How can an antibody grip a protein surface where charged and greasy side chains lie next to each other? Covering a hydrophobic group is usually favorable, but covering a carboxylate strips away water that something must replace. The adipose-secreted signaling protein from Aspidochirotida posed this problem on a site built mostly of beta strands. Every structure and outcome here was predicted by computer, with no lab measurement.

Target sequence: MEESKISADVPVTPTKERRRSRTNSRVHFPEDVHDSEIKASHEYNSMIDVNLGFLQTHHVYEVQFTIQDSVKGPVTTSIDRQVIVKSVEAFPTQDGTGHDIVLTVLGHKDGIVNESFKLTSQDDPSLQVTVLLHTKVLGKDQGTPHLKDGIHVIGIEGGDDESESSDASVAME

Starting antibody Fv: VH: EVQLQQSGPELEKPGASVKISCMASGYTFTDYTMNWVKQSNGKSLEWIGNIILLFDIIRYNQKFKDKATLTVDKSSSTAYMQLKSLTSEDSAVYYCARPLRGGRSNSGMAYWGQGTSVTVSS VL: DIVMTQSPATLSVTPGDRVSLSCRASQSISIKYHWYQQKSHESPRLLIKYGYPLNIPSRFSGSGSGSDFTLSINSVEPEDVGVYYCQNVYQVPFTFGSGTKLEIK

Co-folded model of the target and the binder:
Amino acid sequence: MEESKISADVPVTPTKERRRSRTNSRVHFPEDVHDSEIKASHEYNSMIDVNLGFLQTHHVYEVQFTIQDSVKGPVTTSIDRQVIVKSVEAFPTQDGTGHDIVLTVLGHKDGIVNESFKLTSQDDPSLQVTVLLHTKVLGKDQGTPHLKDGIHVIGIEGGDDESESSDASVAME
Amino acid sequence: EVQLQQSGPELEKPGASVKISCMASGYTFTDYTMNWVKQSNGKSLEWIGNIILLFDIIRYNQKFKDKATLTVDKSSSTAYMQLKSLTSEDSAVYYCARPLRGGRSNSGMAYWGQGTSVTVSS
Amino acid sequence: DIVMTQSPATLSVTPGDRVSLSCRASQSISIKYHWYQQKSHESPRLLIKYGYPLNIPSRFSGSGSGSDFTLSINSVEPEDVGVYYCQNVYQVPFTFGSGTKLEIK
């Protein structure tokens, strides 16, 4: 029996090497490893989905993540409705494959938020990508969320309680 | 056109207090954070704290929490820092500085005042 | 507090030299760092924000993510004399390094 199958001859495609190096481990990871990262989808139809997980009302956050996108080089940013996103900056990655994104986020109402912003090429304004953010904002007394890596509380709206923003959450991480 | 004009040099005795002003012009004052920085011996830089005016959030370096008090007067577009219980270790140049972009606390201090020299005689 | 360690303390060079200034954070801070230049009798000038150059000559570049950062000048000019500081902007307090003085031999 040697269907010693030519299917064993199927070459590993080289285009998956970066993914394989991250997922190449056949060793099982601990069961609790995985949702701590902000993940951006692959770009599809000039759209990238990003899940921020849970946030709290009246907390001001700085959010950082990286996307891989088709818009090369410097961009301008625009916010469609400004529901929770108060500012966006985008910096070309050093490897030229995408952008590092830094947001300021503040939500006043609890609930699910799906909010978009756009990156537009400074070199060719016809080139755009839209980033769609997904989050659930928790109201008072709905608990304190576990924030994903890249999300930091910078303060509580209208407050001067510096110890919560600097000492408790940031120093332990 | 952005300008941060600080108050003039201060010479004080130990135990006194001083209040340094930083008057902003050429932009919408309340849209930007104001930072304060100490420079000792012409070299050593220390971040003292800031006010994020868009959100009314004040943050201190814990080292300075009992030394410095940060306030603003929005009607005059002026930020203030009061230093209390002065010692010779407080002798330094103090800067106010505004970030490059509004709505952020840590977007880089792109605009600086000229500095205010505080000298505490022993 | 995050400690930012700069080396060397002083760097004496000849115009045209390629130089590298080192900054190390006591923990990972991702891209959340800045570089400043301070010339004699001047306020600091922001050069690099989150590792990205801002309105500065192309001979300057920043590299690194995590805990090790480098400011490079690929052909030093006399006007580059001054003290260079890195700054943590990952978390308060936004600490500075002790500075690297760049001078011409």

Binder residues are marked HC (heavy chain) or LC (light chain), and unmarked residues belong to the target. Numbering runs sequentially along each chain and follows no antibody scheme.

In the starting design, which served as the first lead, CDR-H2 lay against V60, L106 and G155, CDR-H3 faced E62 and E89, and the light chain reached E62, Q64, E89, F91 and H152. Each mutant was built from the current lead and compared with it.

For the HC R59Y mutant, predicted affinity fell sharply. This CDR-H2 arginine had only grazed I154, and with tyrosine there was no reliable pose for the complex. A rigid ring may have fitted less easily than a flexible, charged chain, but so faint a contact did not explain the size of the loss.

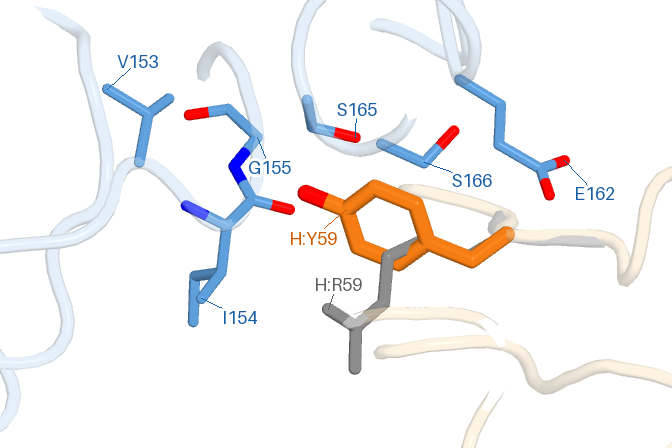
HC R59Y, laid onto the lead's pose near I154 and G155, with the old side chain gray, the new one orange and target residues blue. Dashes in these pictures mark polar contacts in a single prediction; the text counts only contacts that most of the models share.

Adding HC R104S and HC N106T, both in CDR-H3, was expected to make binding much tighter. The arginine had formed salt bridges with E62 and E89 and rested against V102, whereas serine only brushed the strands. Threonine kept the asparagine's hydrogen bond to E62 and also packed against that residue. In CDR-H2, HC F55 gained contact with K86, and HC D56 with G158 and G159.

Salt bridges do not always repay the cost of burying their charges, and a less bulky loop may have let the binder settle closer. Neither mutation could be credited alone. Both were carried forward in the new lead.

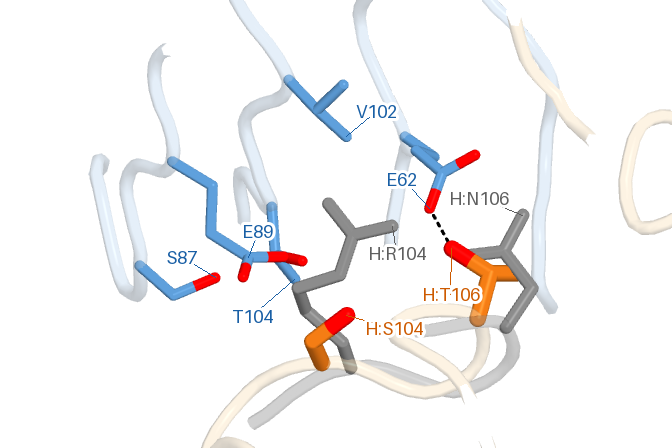
HC R104S and HC N106T beside E62, S87, E89, V102 and T104.

What the pair HC G103S and LC K32M did to predicted binding was reduce it greatly. The CDR-H3 glycine had made backbone hydrogen bonds to S87 and T104, while the CDR-L1 lysine had formed a salt bridge with E62 and lain along Q64 and V102. No dependable pose emerged for the mutant. Serine added a side chain at a close backbone approach, and methionine offered length without charge, so either could have been responsible.

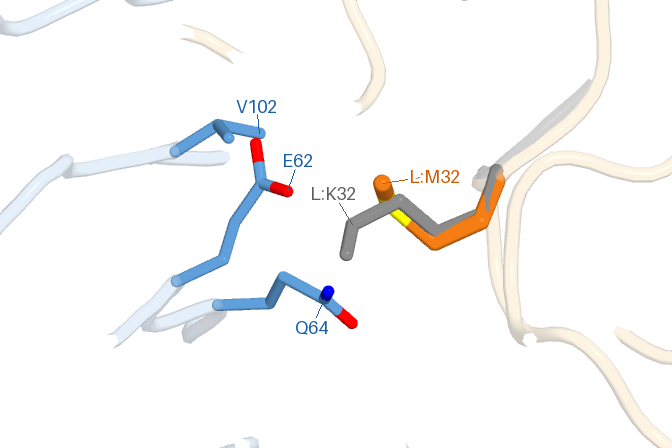
LC K32M with E62, Q64 and V102.

With HC R101K and LC K32I applied, binding was presumably much reduced. The CDR-H3 arginine had packed against E89 and paired with its charge. The mutant could not be placed on the target with confidence, leaving no new contacts to inspect. One mutation preserved a positive charge and the other removed a partner of E62, but this comparison could not separate their effects.

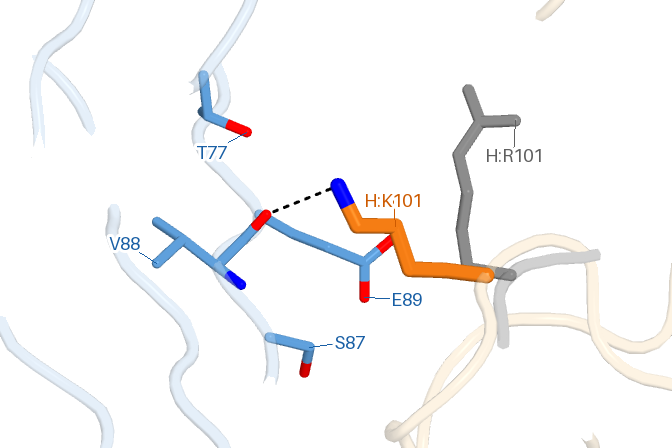
HC R101K near T77, S87, V88 and E89.

It seemed from the prediction that HC D56Y with HC I57Q left affinity far lower. In CDR-H2, the aspartate had touched G158 and M172 and made a backbone hydrogen bond with G159, and the isoleucine had covered V60, G155 and I156. The modelled complex was again uncertain. A polar amide may have suited that nonpolar patch poorly, or the large ring may have disturbed the neighboring backbone contact.

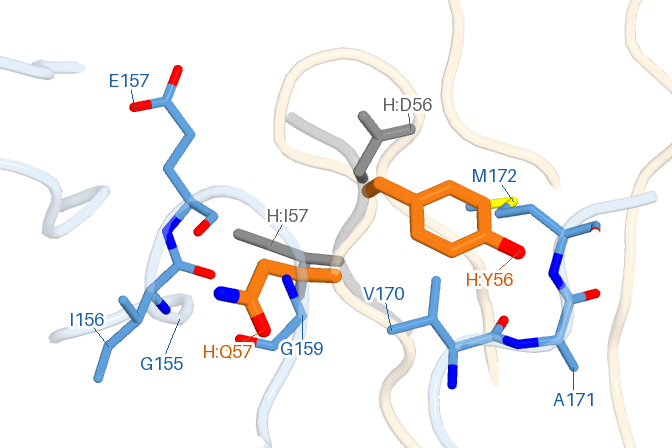
HC D56Y and HC I57Q, laid onto the lead's pose near G155, I156, G159 and M172.

With HC P99N, the modelled complex seemed about as tightly bound as before. Neither proline nor asparagine made a lasting target contact from this position at the base of CDR-H3. The loop apparently did not depend on proline's rigidity, and the lead stayed unchanged.

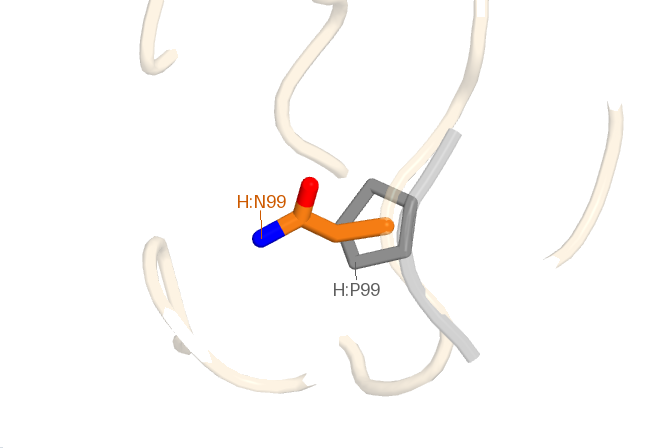
HC P99N, with no target residue close enough to be drawn.

For the HC G103R mutant, computed affinity dropped steeply. Glycine's backbone hydrogen bonds to S87 and T104 gave way to glancing contacts with those residues and K86. The binder shifted, and although HC S104 gained a hydrogen bond to E62, CDR-H2 lost contacts with K86 and G158. Having no side chain probably let glycine bring the loop right up to the strands, which would also fit the earlier loss involving serine.

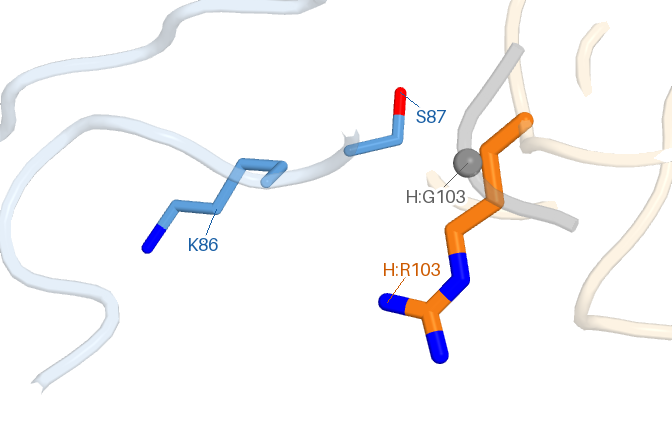
HC G103R next to K86 and S87.

Introducing LC K32L was predicted to make binding much weaker. Leucine held none of the lysine's contacts with E62, Q64 or V102. The pose moved, and new hydrogen bonds from HC R101 to the V88 backbone and from LC Y50 to E89 evidently did not compensate. With this position now changed alone, the likely reading was that it needed a positive charge reaching E62, which methionine and isoleucine had also lacked.

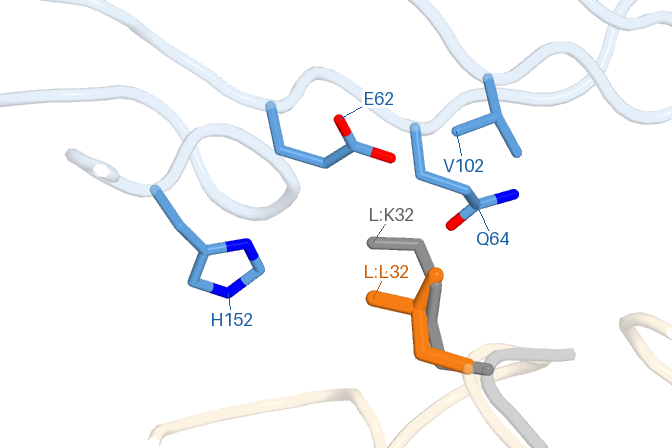
LC K32L among E62, Q64, V102 and H152.

The computed effect of LC Y50V was a large reduction in binding. This CDR-L2 tyrosine had packed against F91 and V102, and the valine mutant found no convincing pose. Valine is hydrophobic too, but it was probably too short to replace a broad ring spanning both residues.

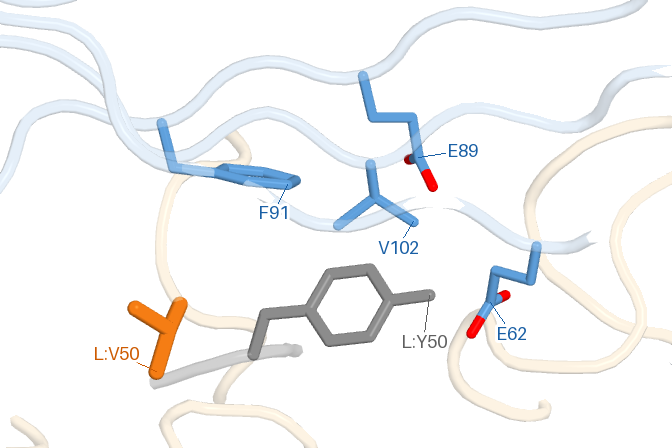
LC Y50V, laid onto the lead's pose near E89, F91 and V102.

With HC R101K applied alone, binding was presumably enhanced. Arginine's salt bridge to E89 disappeared, while lysine packed against both E89 and S87. The slimmer side chain may have fitted better along the strand, and E89 still had a hydrogen-bond partner in HC S107. This mutant became the current lead. It also pointed to LC K32I as the likely cause of the loss when the two mutations had been combined.

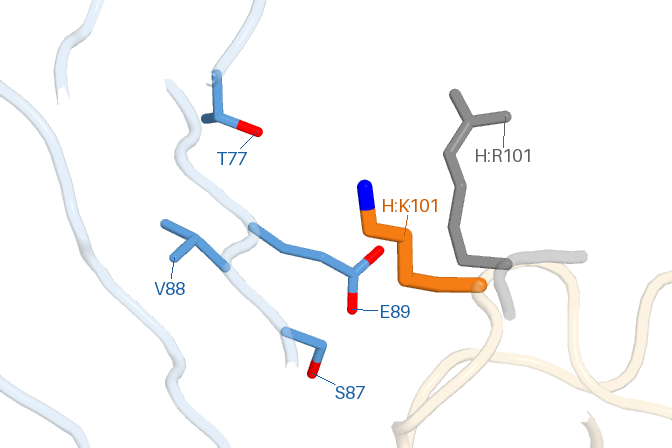
HC R101K alongside S87, V88 and E89.

It appeared that LC Y50T left predicted affinity much lower. Threonine still touched F91 but did not reach V102. The binder shifted, and a hydrogen bond to E89 passed from HC S107 to HC S104. As with valine, a short branched side chain seemed unable to fill the space that the ring had occupied.

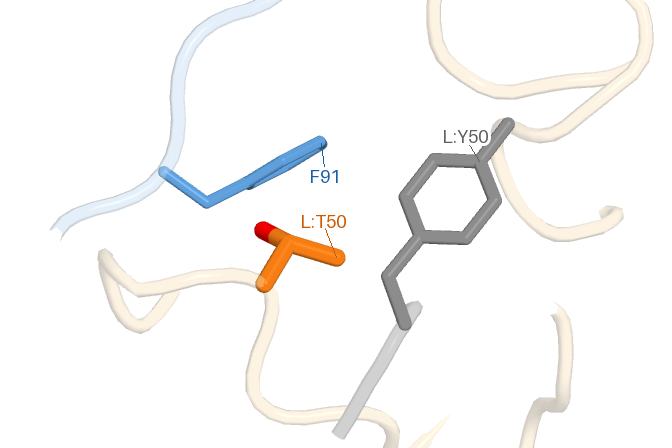
LC Y50T beside F91, with the previous binder laid onto the new pose.

With HC L100D, the complex seemed more tightly bound in the prediction. The CDR-H3 leucine had made no persistent target contact, and the aspartate sat near the like charge of E89, which would ordinarily be unfavorable. The contacts therefore did not explain the gain, although an effect on loop shape was conceivable. The mutation was kept in the new lead.

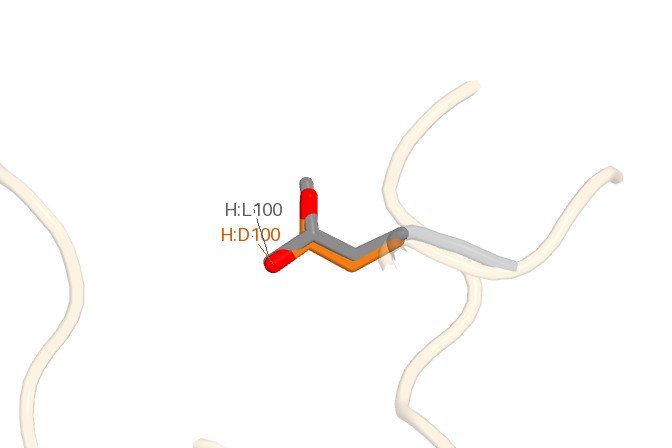
HC L100D, with no target residue near enough to be shown.

For the mutant combining LC K32D and LC G51A, predicted affinity fell a long way. Aspartate made a hydrogen bond to Q64 but replaced the salt bridge to E62 with two neighboring negative charges. In CDR-L2, alanine lost the glycine's faint contact with Q94. The pose shifted, and LC I31 came away from the target's D100. Charge reversal was the likelier cause, given the other replacements of this lysine, though the alanine's share was unknown.

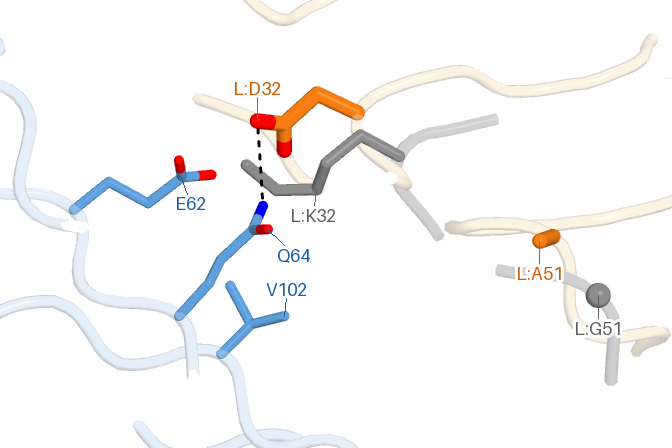
LC K32D and LC G51A, with E62, Q64 and V102 drawn.

Adding HC I57M was expected to make binding little different. Methionine kept the isoleucine's contacts with V60, G155 and I156 and added one with I154, as the pose adjusted. The patch apparently accepted another nonpolar side chain of similar size, but the extra contact brought no clear benefit, and the lead retained isoleucine.

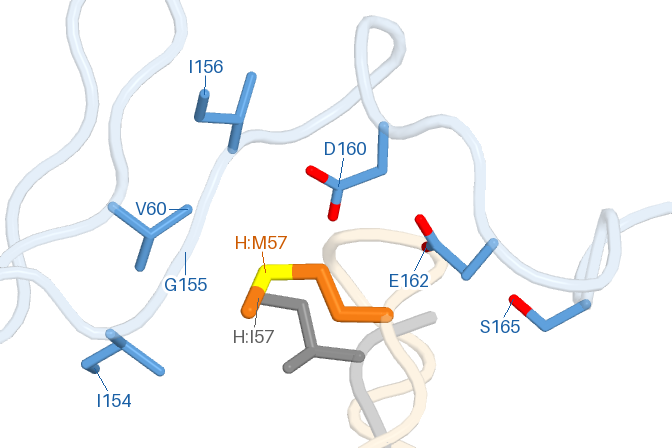
HC I57M against V60, I154, G155 and I156.

What HC F55D did to modelled binding was weaken it severely. The CDR-H2 phenylalanine had lain against V60, K86, T104 and L106. In a shifted pose, aspartate kept only V60 and came near the negative charge of E157. The mutation probably cost twice, by giving up broad nonpolar packing and by introducing repulsion.

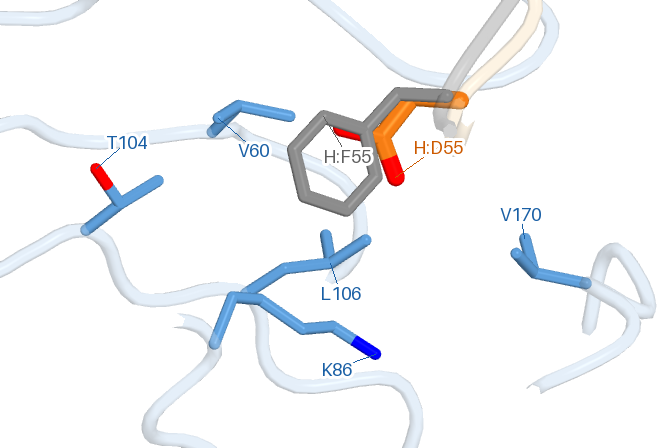
HC F55D with V60, K86, T104 and L106.

With HC D56L and LC Y50G applied, binding was presumably reduced. The aspartate by then only skimmed V170, and leucine similarly skimmed A168 and M172, while glycine lost the tyrosine's packing on F91 and V102. LC I31 moved from Q64 to F91, and the framework residues HC V72 and HC K74 picked up E173 and M172 at the target's tail. These contacts may have softened the loss, which was milder than with valine or threonine at LC 50, but the two mutations could not be disentangled. Neither was kept.

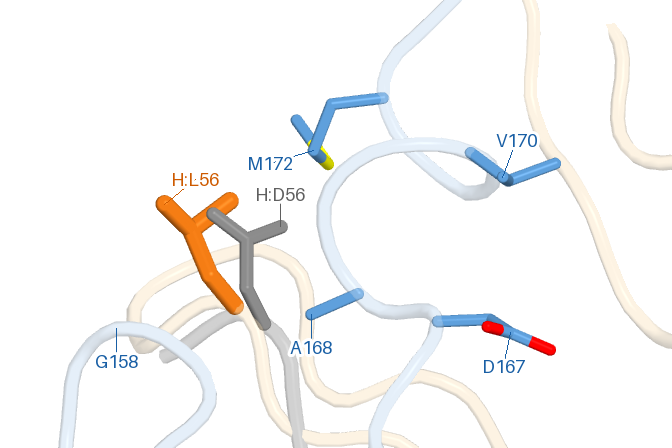
HC D56L near A168, V170 and M172.

The best design overall carried HC L100D, HC R101K, HC R104S and HC N106T, all in CDR-H3, with the light chain unchanged. Its interface was modelled with confidence, and it was predicted to bind far better than the starting design.

Final design: VH: EVQLQQSGPELEKPGASVKISCMASGYTFTDYTMNWVKQSNGKSLEWIGNIILLFDIIRYNQKFKDKATLTVDKSSSTAYMQLKSLTSEDSAVYYCARPDKGGSSTSGMAYWGQGTSVTVSS VL: DIVMTQSPATLSVTPGDRVSLSCRASQSISIKYHWYQQKSHESPRLLIKYGYPLNIPSRFSGSGSGSDFTLSINSVEPEDVGVYYCQNVYQVPFTFGSGTKLEIK

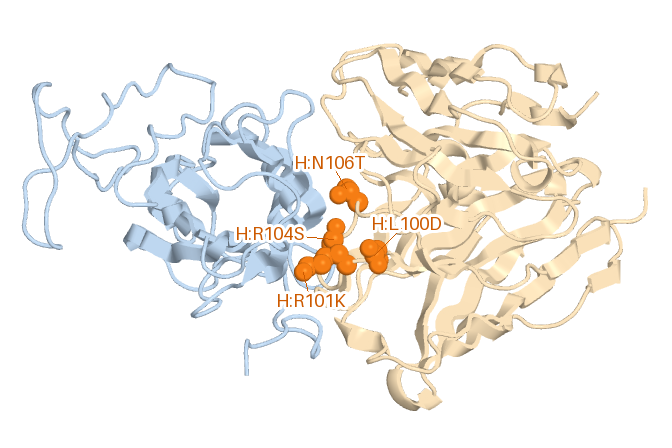
The whole final complex, with the target pale blue, the binder pale orange and the side chains that differ from the start as orange spheres.

The predictions favored a binder with an aromatic ring at HC 55, over V60 and L106, and another at LC 50, across F91 and V102. They favored lysine at LC 32 to pair with E62, glycine at HC 103 for a close backbone approach to T104, and a nonpolar isoleucine or methionine at HC 57. Arginine was preferred to tyrosine at HC 59, for unclear reasons. LC K49, LC Y52 and LC Y90 also contacted E89, F91 and H152 respectively, but were never varied.

Within CDR-H3, the predictions favored lysine over arginine at HC 101, the small polar pair of serine and threonine at HC 104 and HC 106, and, without an evident contact to explain it, aspartate at HC 100. The changes to avoid were shrinking either aromatic anchor, adding bulk at HC 103, and removing or reversing the charge at LC 32. Extra salt bridges were no guarantee of tighter predicted binding, since the best design had given up those made by both HC R101 and HC R104.